Side-chain replacements in a minibinder against a bacterial HPt domain-containing protein

Our target was an HPt domain-containing protein from bacteria, with this sequence: MTTINHNRLNSILLLSVKNKPQILQMLQNLINNAPQHIALLNQFVVAEQTEQARQLLHKVRGSFATIGADELAKQALILEDQLAAVSAIAPEAIQPFIALYQQSCSELQTVVNSHASQPCEPTEKLDLNNLHRLLLTQNMQACNVVLQGNTELKQLLPEKQAALFFHLVASLDFAAAARLLQDHLPTGTLGK

The minibinder started as: GKTLKEKMIEVLKENKEEAIEFMENEGYEVSDEIKKDFEEENFEKLLDFDQYGDDEKGEAAAYVFIFLMKYLNENDEEVFKELLESLVQ

Folding the sequences together gives this model.
């Protein structure tokens, strides 16, 4: 079961070759904050500090919704509304949210790790045969090549097909992206 | 100096059509209400990135955030880093 909208997360991760380390560090910081947030949330609920619990949930909701953790954000809102309606809730009531928070961070950690282990190769020119091979072999370097070759891809593909191609890569559907390249590029472009 | 929020408001004021186009290109259908917010420069809710689930503007704010990251990454690296840090605090 996935709790992360990969299209939105990848839109963030693929913004910049130059600033990818800073983006990855931001995501890692969100993951690293979770144990303290969980401890504080438990503490605030037990102490009946409902406004502080609500403020913490509000912050988690905003941060994680932005990066695509939509189910976690929805559950945070449900708890925020419950705490607005009553002065206290049982500590058991937040345990499903805490489990979802931990699961979402585990999934995010997997994504962060996969991008950190794939060095960005400097290229001046898009190599379409290399990109096609990376897509067919499910190689995450395809994301970096697409980011670096964005302008050339927009020039080579019809506008609608370029938008679809970028969407397929962002959603990690590399097989469909490879097929789109083969079907819609000018004859002879891919060499095979 | 200007706060991060004030800097983001200035970016949106100067790039209204580009922001709307970006959101639509990402697959988000920008409603007439959101377009009216851009036209009237009512950015308070669109810059409130923690309102997901409250209404349509909460979802739109997630896409506004991505636009701001893209724009600032290309045009003002210092503010880009500020925006990233604001997400984690």
């Amino acid at each position: 079961m996935t709790t992360i909208n990969h299209n939105r997360l990848n839109s963030i991760l693929l913004l910049s070759v130059k600033n990818k380390p800073q983006i990855l560090q931001m995501l890692q910081n969100l993951i690293n904050n979770a144990p303290q947030h969980i401890a504080l949330l438990n503490q605030f609920v037990v102490a009946e500090q409902t406004e502080q619990a609500r403020q913490l949930l509000h912050k988690v909701r905003g941060s994680f919704a932005t990066i695509g953790a939509d189910e976690l954000a929805k559950q945070a809102l449900i708890l925020e509304d419950q705490l607005a309606a009553v002065s206290a809730i049982a500590p058991e009531a937040i345990q499903p949210f805490i489990a979802l928070y931990q699961q979402s961070c585990s999934e995010l950690q997997t994504v962060v790790n996969s991008h950190a282990s794939q060095p960005c190769e400097p290229t001046e020119k898009l190599d379409l045969n290399n990109l096609h091979r990376l897509l067919l072999t499910q190689n995450m370097q395809a994301c970096n090549v697409v980011l670096q070759g964005n302008t050339e891809l927009k020039q080579l593909l019809p506008e609608k097909q370029a938008a679809l191609f970028f969407h397929l890569v962002a959603s990690l559907d590399f097989a469909a992206a490879a097929r789109l390249l083969q079907d819609h590029l000018p004859t002879g472009t891919l060499g095979k | 100096g200007k706060t991060l929020k004030e800097k983001m408001i200035e970016v949106l004021k100067e790039n209204k059509e580009e922001a709307i186009e970006f959101m639509e290109n990402e697959g988000y259908e920008v409603s007439d209400e959101i377009k009216k917010d851009f036209e009237e420069e009512n950015f308070e809710k669109l810059l409130d990135f923690d309102q997901y689930g409250d209404d349509e503007k909460g979802e739109a704010a997630a896409y506004v955030f991505i636009f701001l990251m893209k724009y600032l990454n290309e045009n003002d690296e210092e503010v880009f880093k500020e925006l990233l840090e604001s997400l984690v605090q």

Every structure here was predicted, and every verdict on binding was computed from those models rather than measured.

The first step was D50S/Y52D/D54F, in a binder loop. All three original residues engaged target R61, D54 through a salt bridge, while D50 also lay against target H58, and Y52 against target A65, D70 and A73. The modelled interface deteriorated, so the starting sequence remained the working design. S50 added a hydrogen bond to H58 and F54 rested on target R61, A73 and K74, but D52 hardly reached the surface. Losing the tyrosine's packing or the salt bridge may have outweighed those additions.

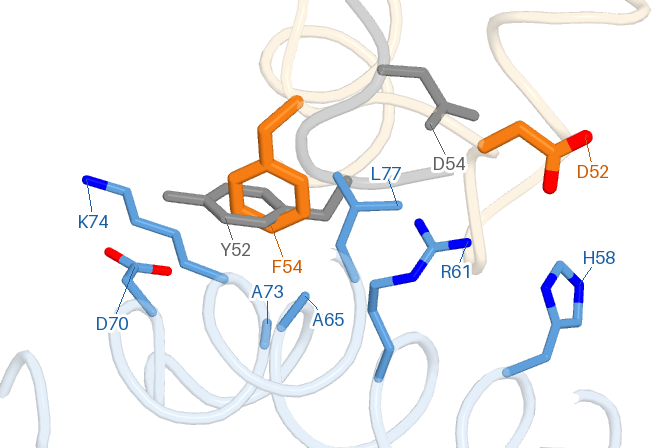
Y52D/D54F near target R61, A65, D70 and A73, with the old binder overlaid on the new pose, old side chains in gray, new ones in orange and target residues in blue. The close-ups each come from a single predicted structure, whose polar contacts are dashed; the description keeps to bonds found in a majority of the models.

Next came T3S/N73D/K81G. Binder T3 had no lasting contact, N73 in helix 4 hydrogen-bonded to target S16 and N19, and K81 in helix 5 grazed target Q22. The result was a large predicted gain, and all three replacements entered the working design. D73 kept both hydrogen bonds, adding contact with target L15 and a backbone hydrogen bond to target K18. Elsewhere, binder E59 gained a salt bridge to target R8, while binder E77 lost one to K18. Aspartate may suit this polar, lysine-bearing target loop, but we cannot credit any one replacement.

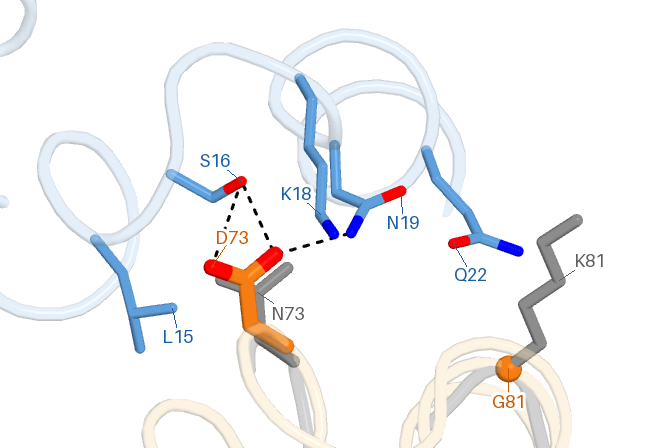
N73D/K81G with target L15, S16, K18, N19 and Q22.

With L84V, the run shortened a helix 5 leucine that touched target Q22, I23 and M26. Predicted affinity was essentially unchanged, and leucine stayed. Valine reached only M26, suggesting that the other contacts were dispensable here.

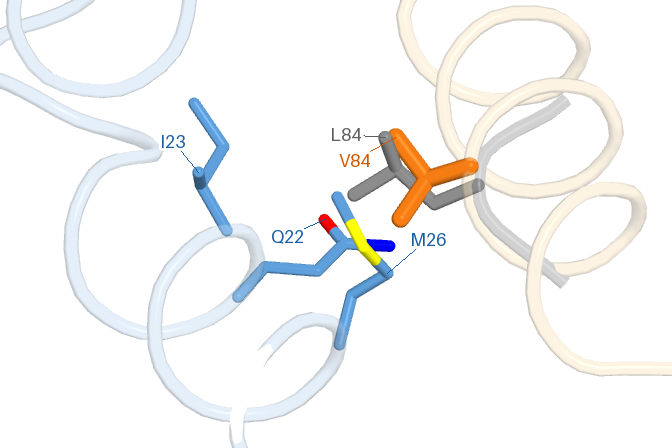
L84V beside target Q22, I23 and M26.

M69F then replaced a helix 4 methionine nestled against target I12, L15 and I23. This was computed to be strongly unfavorable and was dropped. Phenylalanine only brushed L15, and the binder's salt bridge to target R8 disappeared. Both side chains are hydrophobic, so the likely issue was shape: a flexible chain can settle where a rigid ring cannot.

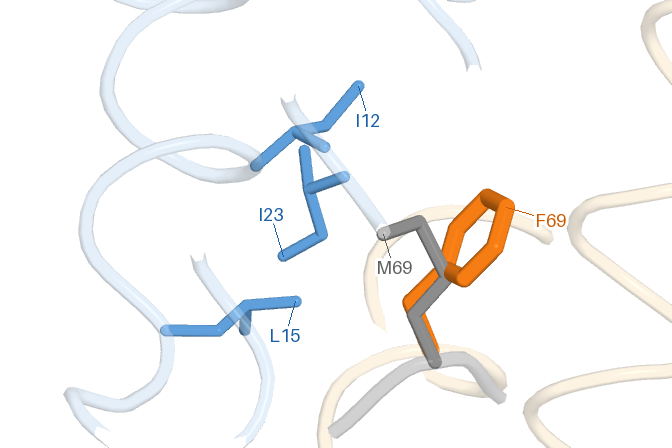
M69F with target I12, L15 and I23.

The following step, L87Q/V88I, changed the end of helix 5. Binder L87 contacted target M26, S63 and T66, and binder V88 met target M26, N29 and L30. A large predicted loss followed, and neither replacement was kept. Q87 retained a backbone hydrogen bond to S63 but packed only against M26, while I88 lost L30. A polar amide may be a poor substitute for leucine here, although either change could have contributed.

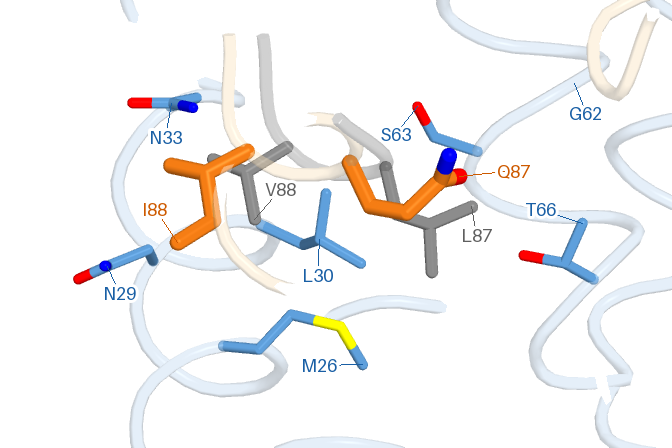
L87Q/V88I among target M26, N29, L30, S63 and T66.

L87K changed that leucine alone, at its seat on target M26, S63 and T66. The modelled interface deteriorated sharply, leaving the working design as it was. Yet lysine kept all those contacts and added a hydrogen bond to T66, so the contacts do not explain the result. One plausible cost was drawing a charged group out of water into a partly nonpolar site.

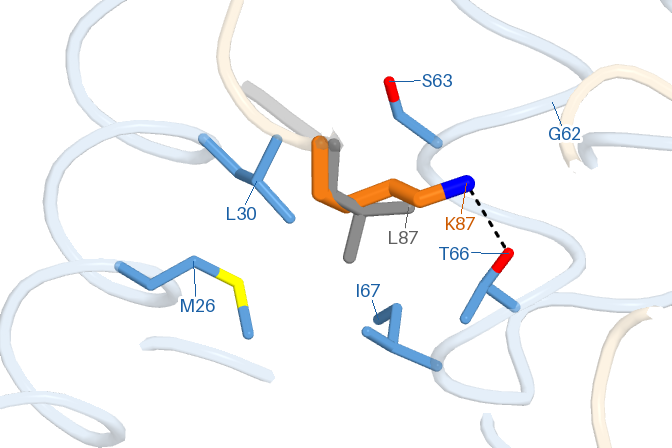
L87K with target M26, L30, S63 and T66.

In helix 1, E17D shortened a glutamate that had no regular partner on the target. The prediction hardly moved, and the replacement was not adopted. Aspartate likewise stayed clear of the target and preserved the charge, which probably explains the indifference.

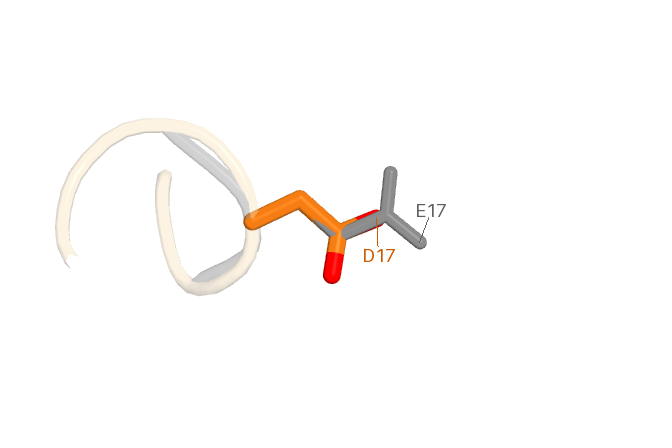
E17D, with the old binder overlaid on the new pose and no target residue near enough to draw.

Y52W/L87T involved two separate sites. Binder Y52 made a backbone hydrogen bond to target R61, and binder L87 still lay on target M26, S63 and T66. The pair was expected to reduce affinity greatly and was set aside. Tryptophan merely skimmed target R61 and A65, while threonine kept the backbone bond to S63 but lost its packing there. Position 87 may again have suffered from polarity, though the loop replacement confounds that reading.

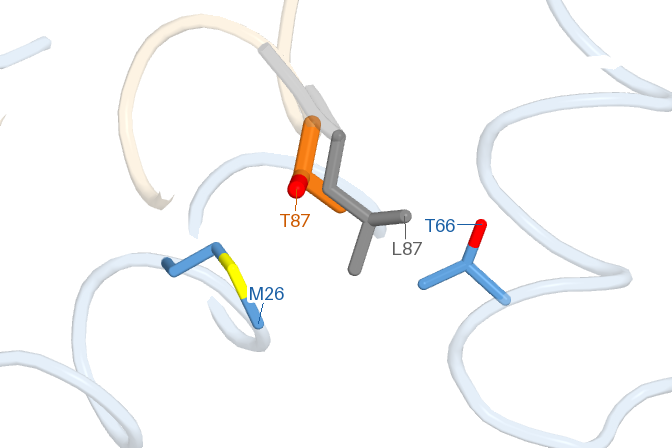
L87T near target M26 and T66, with the old binder overlaid on the new pose.

Then came D55E/F65Q in helix 4, where D55 had no persistent contact and F65 leaned on target T66. The modelled interface improved, and both replacements were carried forward. E55 found no steady partner and Q65 only grazed T66, so their own contacts offer little explanation. Elsewhere, binder F49 met target A65, and binder D50 and E77 formed salt bridges to target R61 and K18, respectively, while some other packing was lost. The benefit may have been indirect.

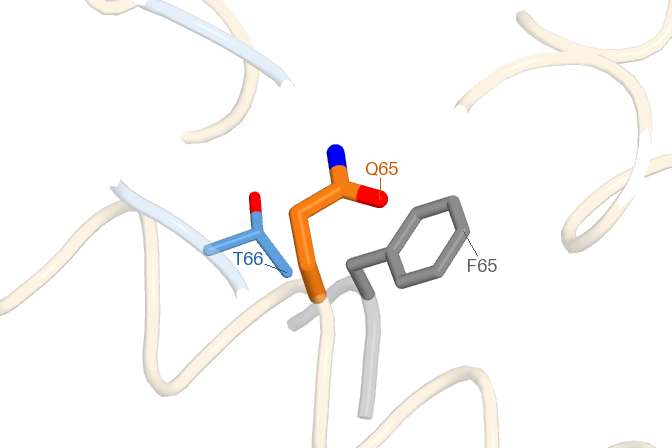
F65Q beside target T66.

N25D put a charge on a helix 1 residue that touched target A163. It was computed to be roughly neutral, so asparagine remained. Aspartate gave up that contact and the binder lost hydrogen bonds to target N7. Perhaps this was offset as binder E55 reached target K74 and binder E21 parted from the like-charged target E159.

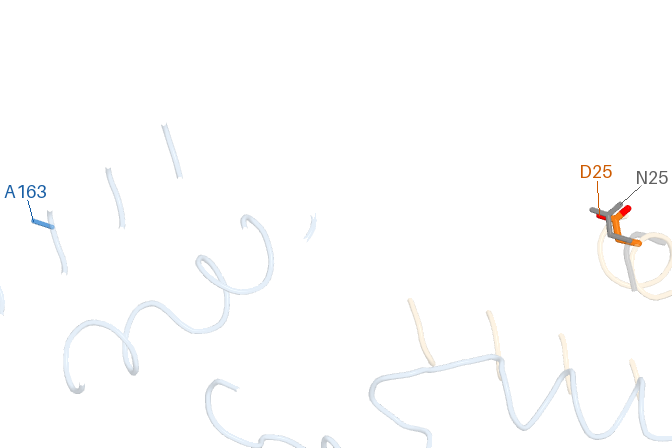
N25D with target A163.

The next step was E59D/D73Y in helix 4. Binder E59 formed the salt bridge to target R8, and binder D73 engaged target L15, S16 and N19. The predicted loss was large, and the pair was discarded. The binder could not be placed reliably, so we have no new contacts to interpret. A shorter acid might miss R8, or tyrosine might crowd the target loop.

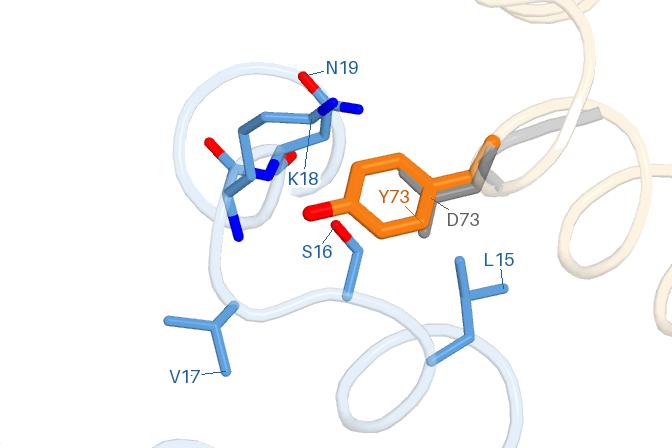
D73Y overlaid on the earlier pose, near target L15, S16, K18 and N19.

Y63L/E77I/L87K spanned helices 4 and 5. Binder Y63 hydrogen-bonded to target N7 and lay against target R8, binder E77 paired with target K18, and binder L87 rested on target M26 and T66. This combination was computed to be highly unfavorable and went no further. No trustworthy binding arrangement emerged. L87K had already been costly alone, so the part played by the other two is unknown.

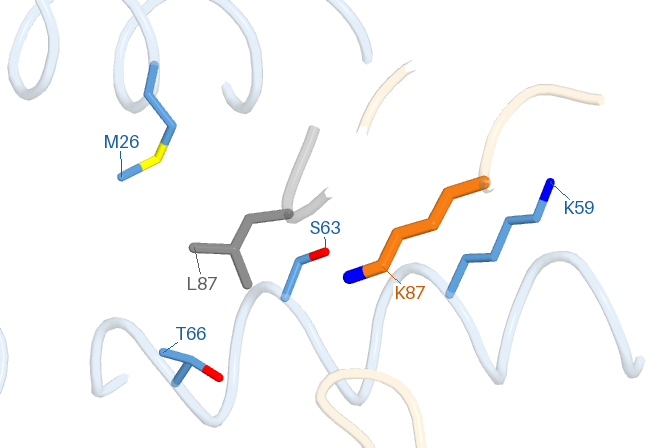
L87K overlaid on the earlier pose, near target M26, K59, S63 and T66.

In N25D/Q51Y/L87F, the original binder residues were N25 beside target A163, loop residue Q51 without a stable partner, and L87 on target M26 and T66. Expected affinity stayed about level, and the working design was retained. D25 and Y51 made no lasting contacts, while F87 covered target M26, S63 and T66. Set against glutamine, lysine and threonine, this suggests that position 87 needed hydrophobic character more than leucine's exact shape.

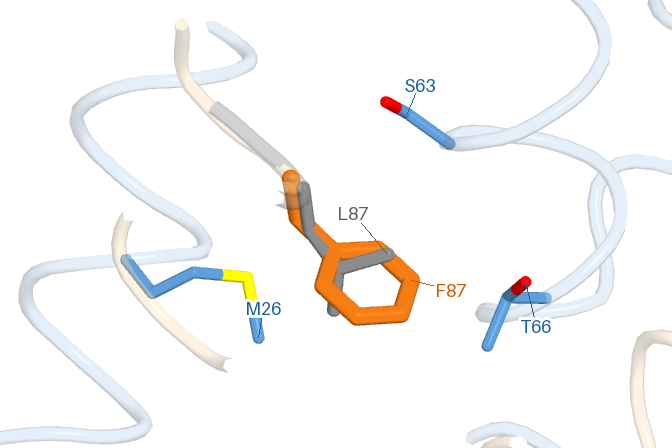
L87F with target M26, S63 and T66.

D54V/V88E exchanged a loop aspartate, by now without steady contact, and the helix 5 valine lying on target M26, N29 and L30. There was no appreciable predicted change, and neither was taken up. E88 lost L30 but kept the other packing and hydrogen-bonded to N29. That trade may be why a charge was tolerated here.

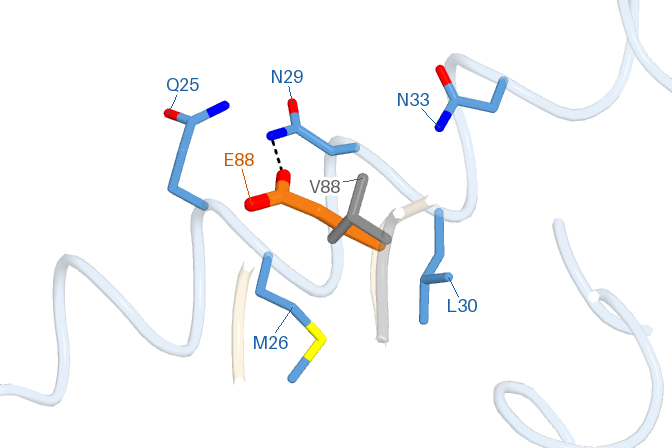
V88E among target M26, N29, L30 and N33.

G58I added a side chain in helix 4, where glycine had made no consistent contact. This was expected to enhance affinity, and it joined the working design. Isoleucine only lightly touched target A65, A73 and L77. However, binder E55 gained a salt bridge to target K74 and binder D48 a backbone hydrogen bond to target H58, while binder D50 lost its bridge to target R61. Replacing glycine may have steadied the helix or loosely filled a gap.

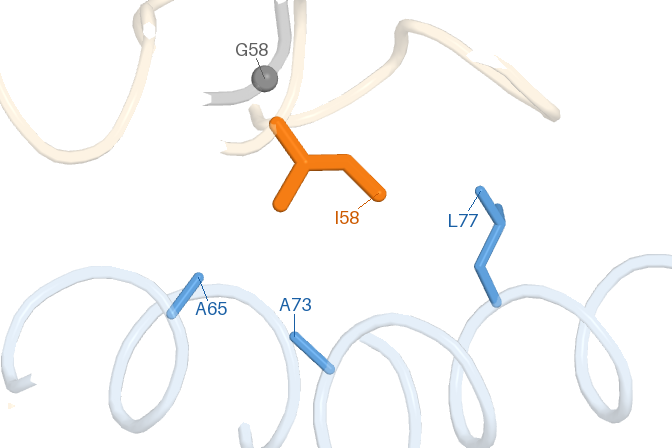
G58I facing target A65, A73 and L77.

Y63F removed the hydroxyl from the helix 4 tyrosine resting on target R8. The modelled interface deteriorated severely, so tyrosine stayed. The binder shifted, F63 scarcely reached R8, and binder A62, Q65 and D73 lost packing. The hydroxyl may have helped position the ring in polar surroundings, but its hydrogen bond to target N7 had already gone, so the cause is uncertain.

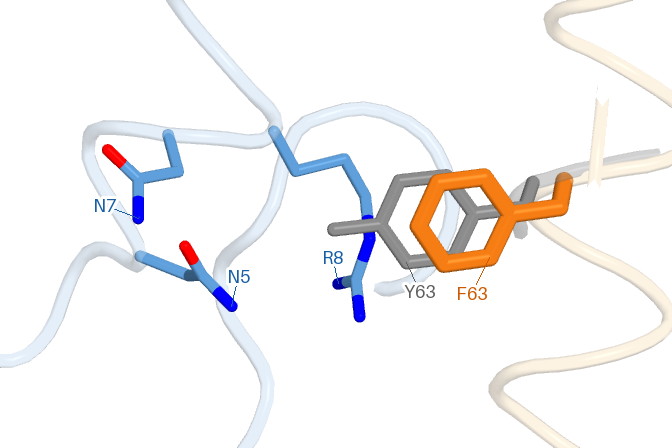
Y63F near target N5, N7 and R8.

The best design overall therefore carried T3S/D55E/G58I/F65Q/N73D/K81G, with a confidently modelled interface and a large predicted gain over the start. Its sequence was: GKSLKEKMIEVLKENKEEAIEFMENEGYEVSDEIKKDFEEENFEKLLDFDQYGDEEKIEAAAYVQIFLMKYLDENDEEVFGELLESLVQ

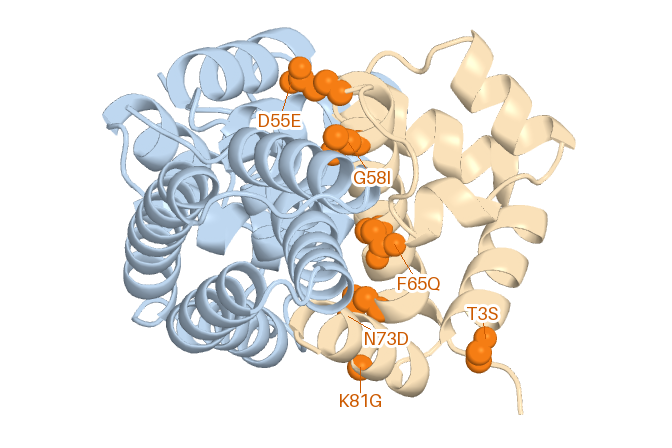
The final complex, with the target in pale blue, the binder in pale orange and side chains that differ from the start as orange spheres.

So what did this target want from a binder? The predictions favored a hydrophobic face on helices 4 and 5: I66 and a flexible M69 against target I12, F80 against target L15 and I23, and leucine, or possibly phenylalanine, at 87 against target M26 and T66. They also favored tyrosine at 63 beside target R8, and isoleucine over glycine at 58. Around that face, the preferred design placed binder acids E55, E59 and E77 opposite target K74, R8 and K18, respectively, and D73 at target S16 and N19, although none of these acids was tested alone. Binder positions 84 and 88 appeared more forgiving. The predictions argued against phenylalanine at 63 or 69 and lysine at 87. Less certainly, because the replacements came in groups, they also disfavored other polar residues at 87, replacing Y52, and shortening E59 while putting a bulky ring at 73.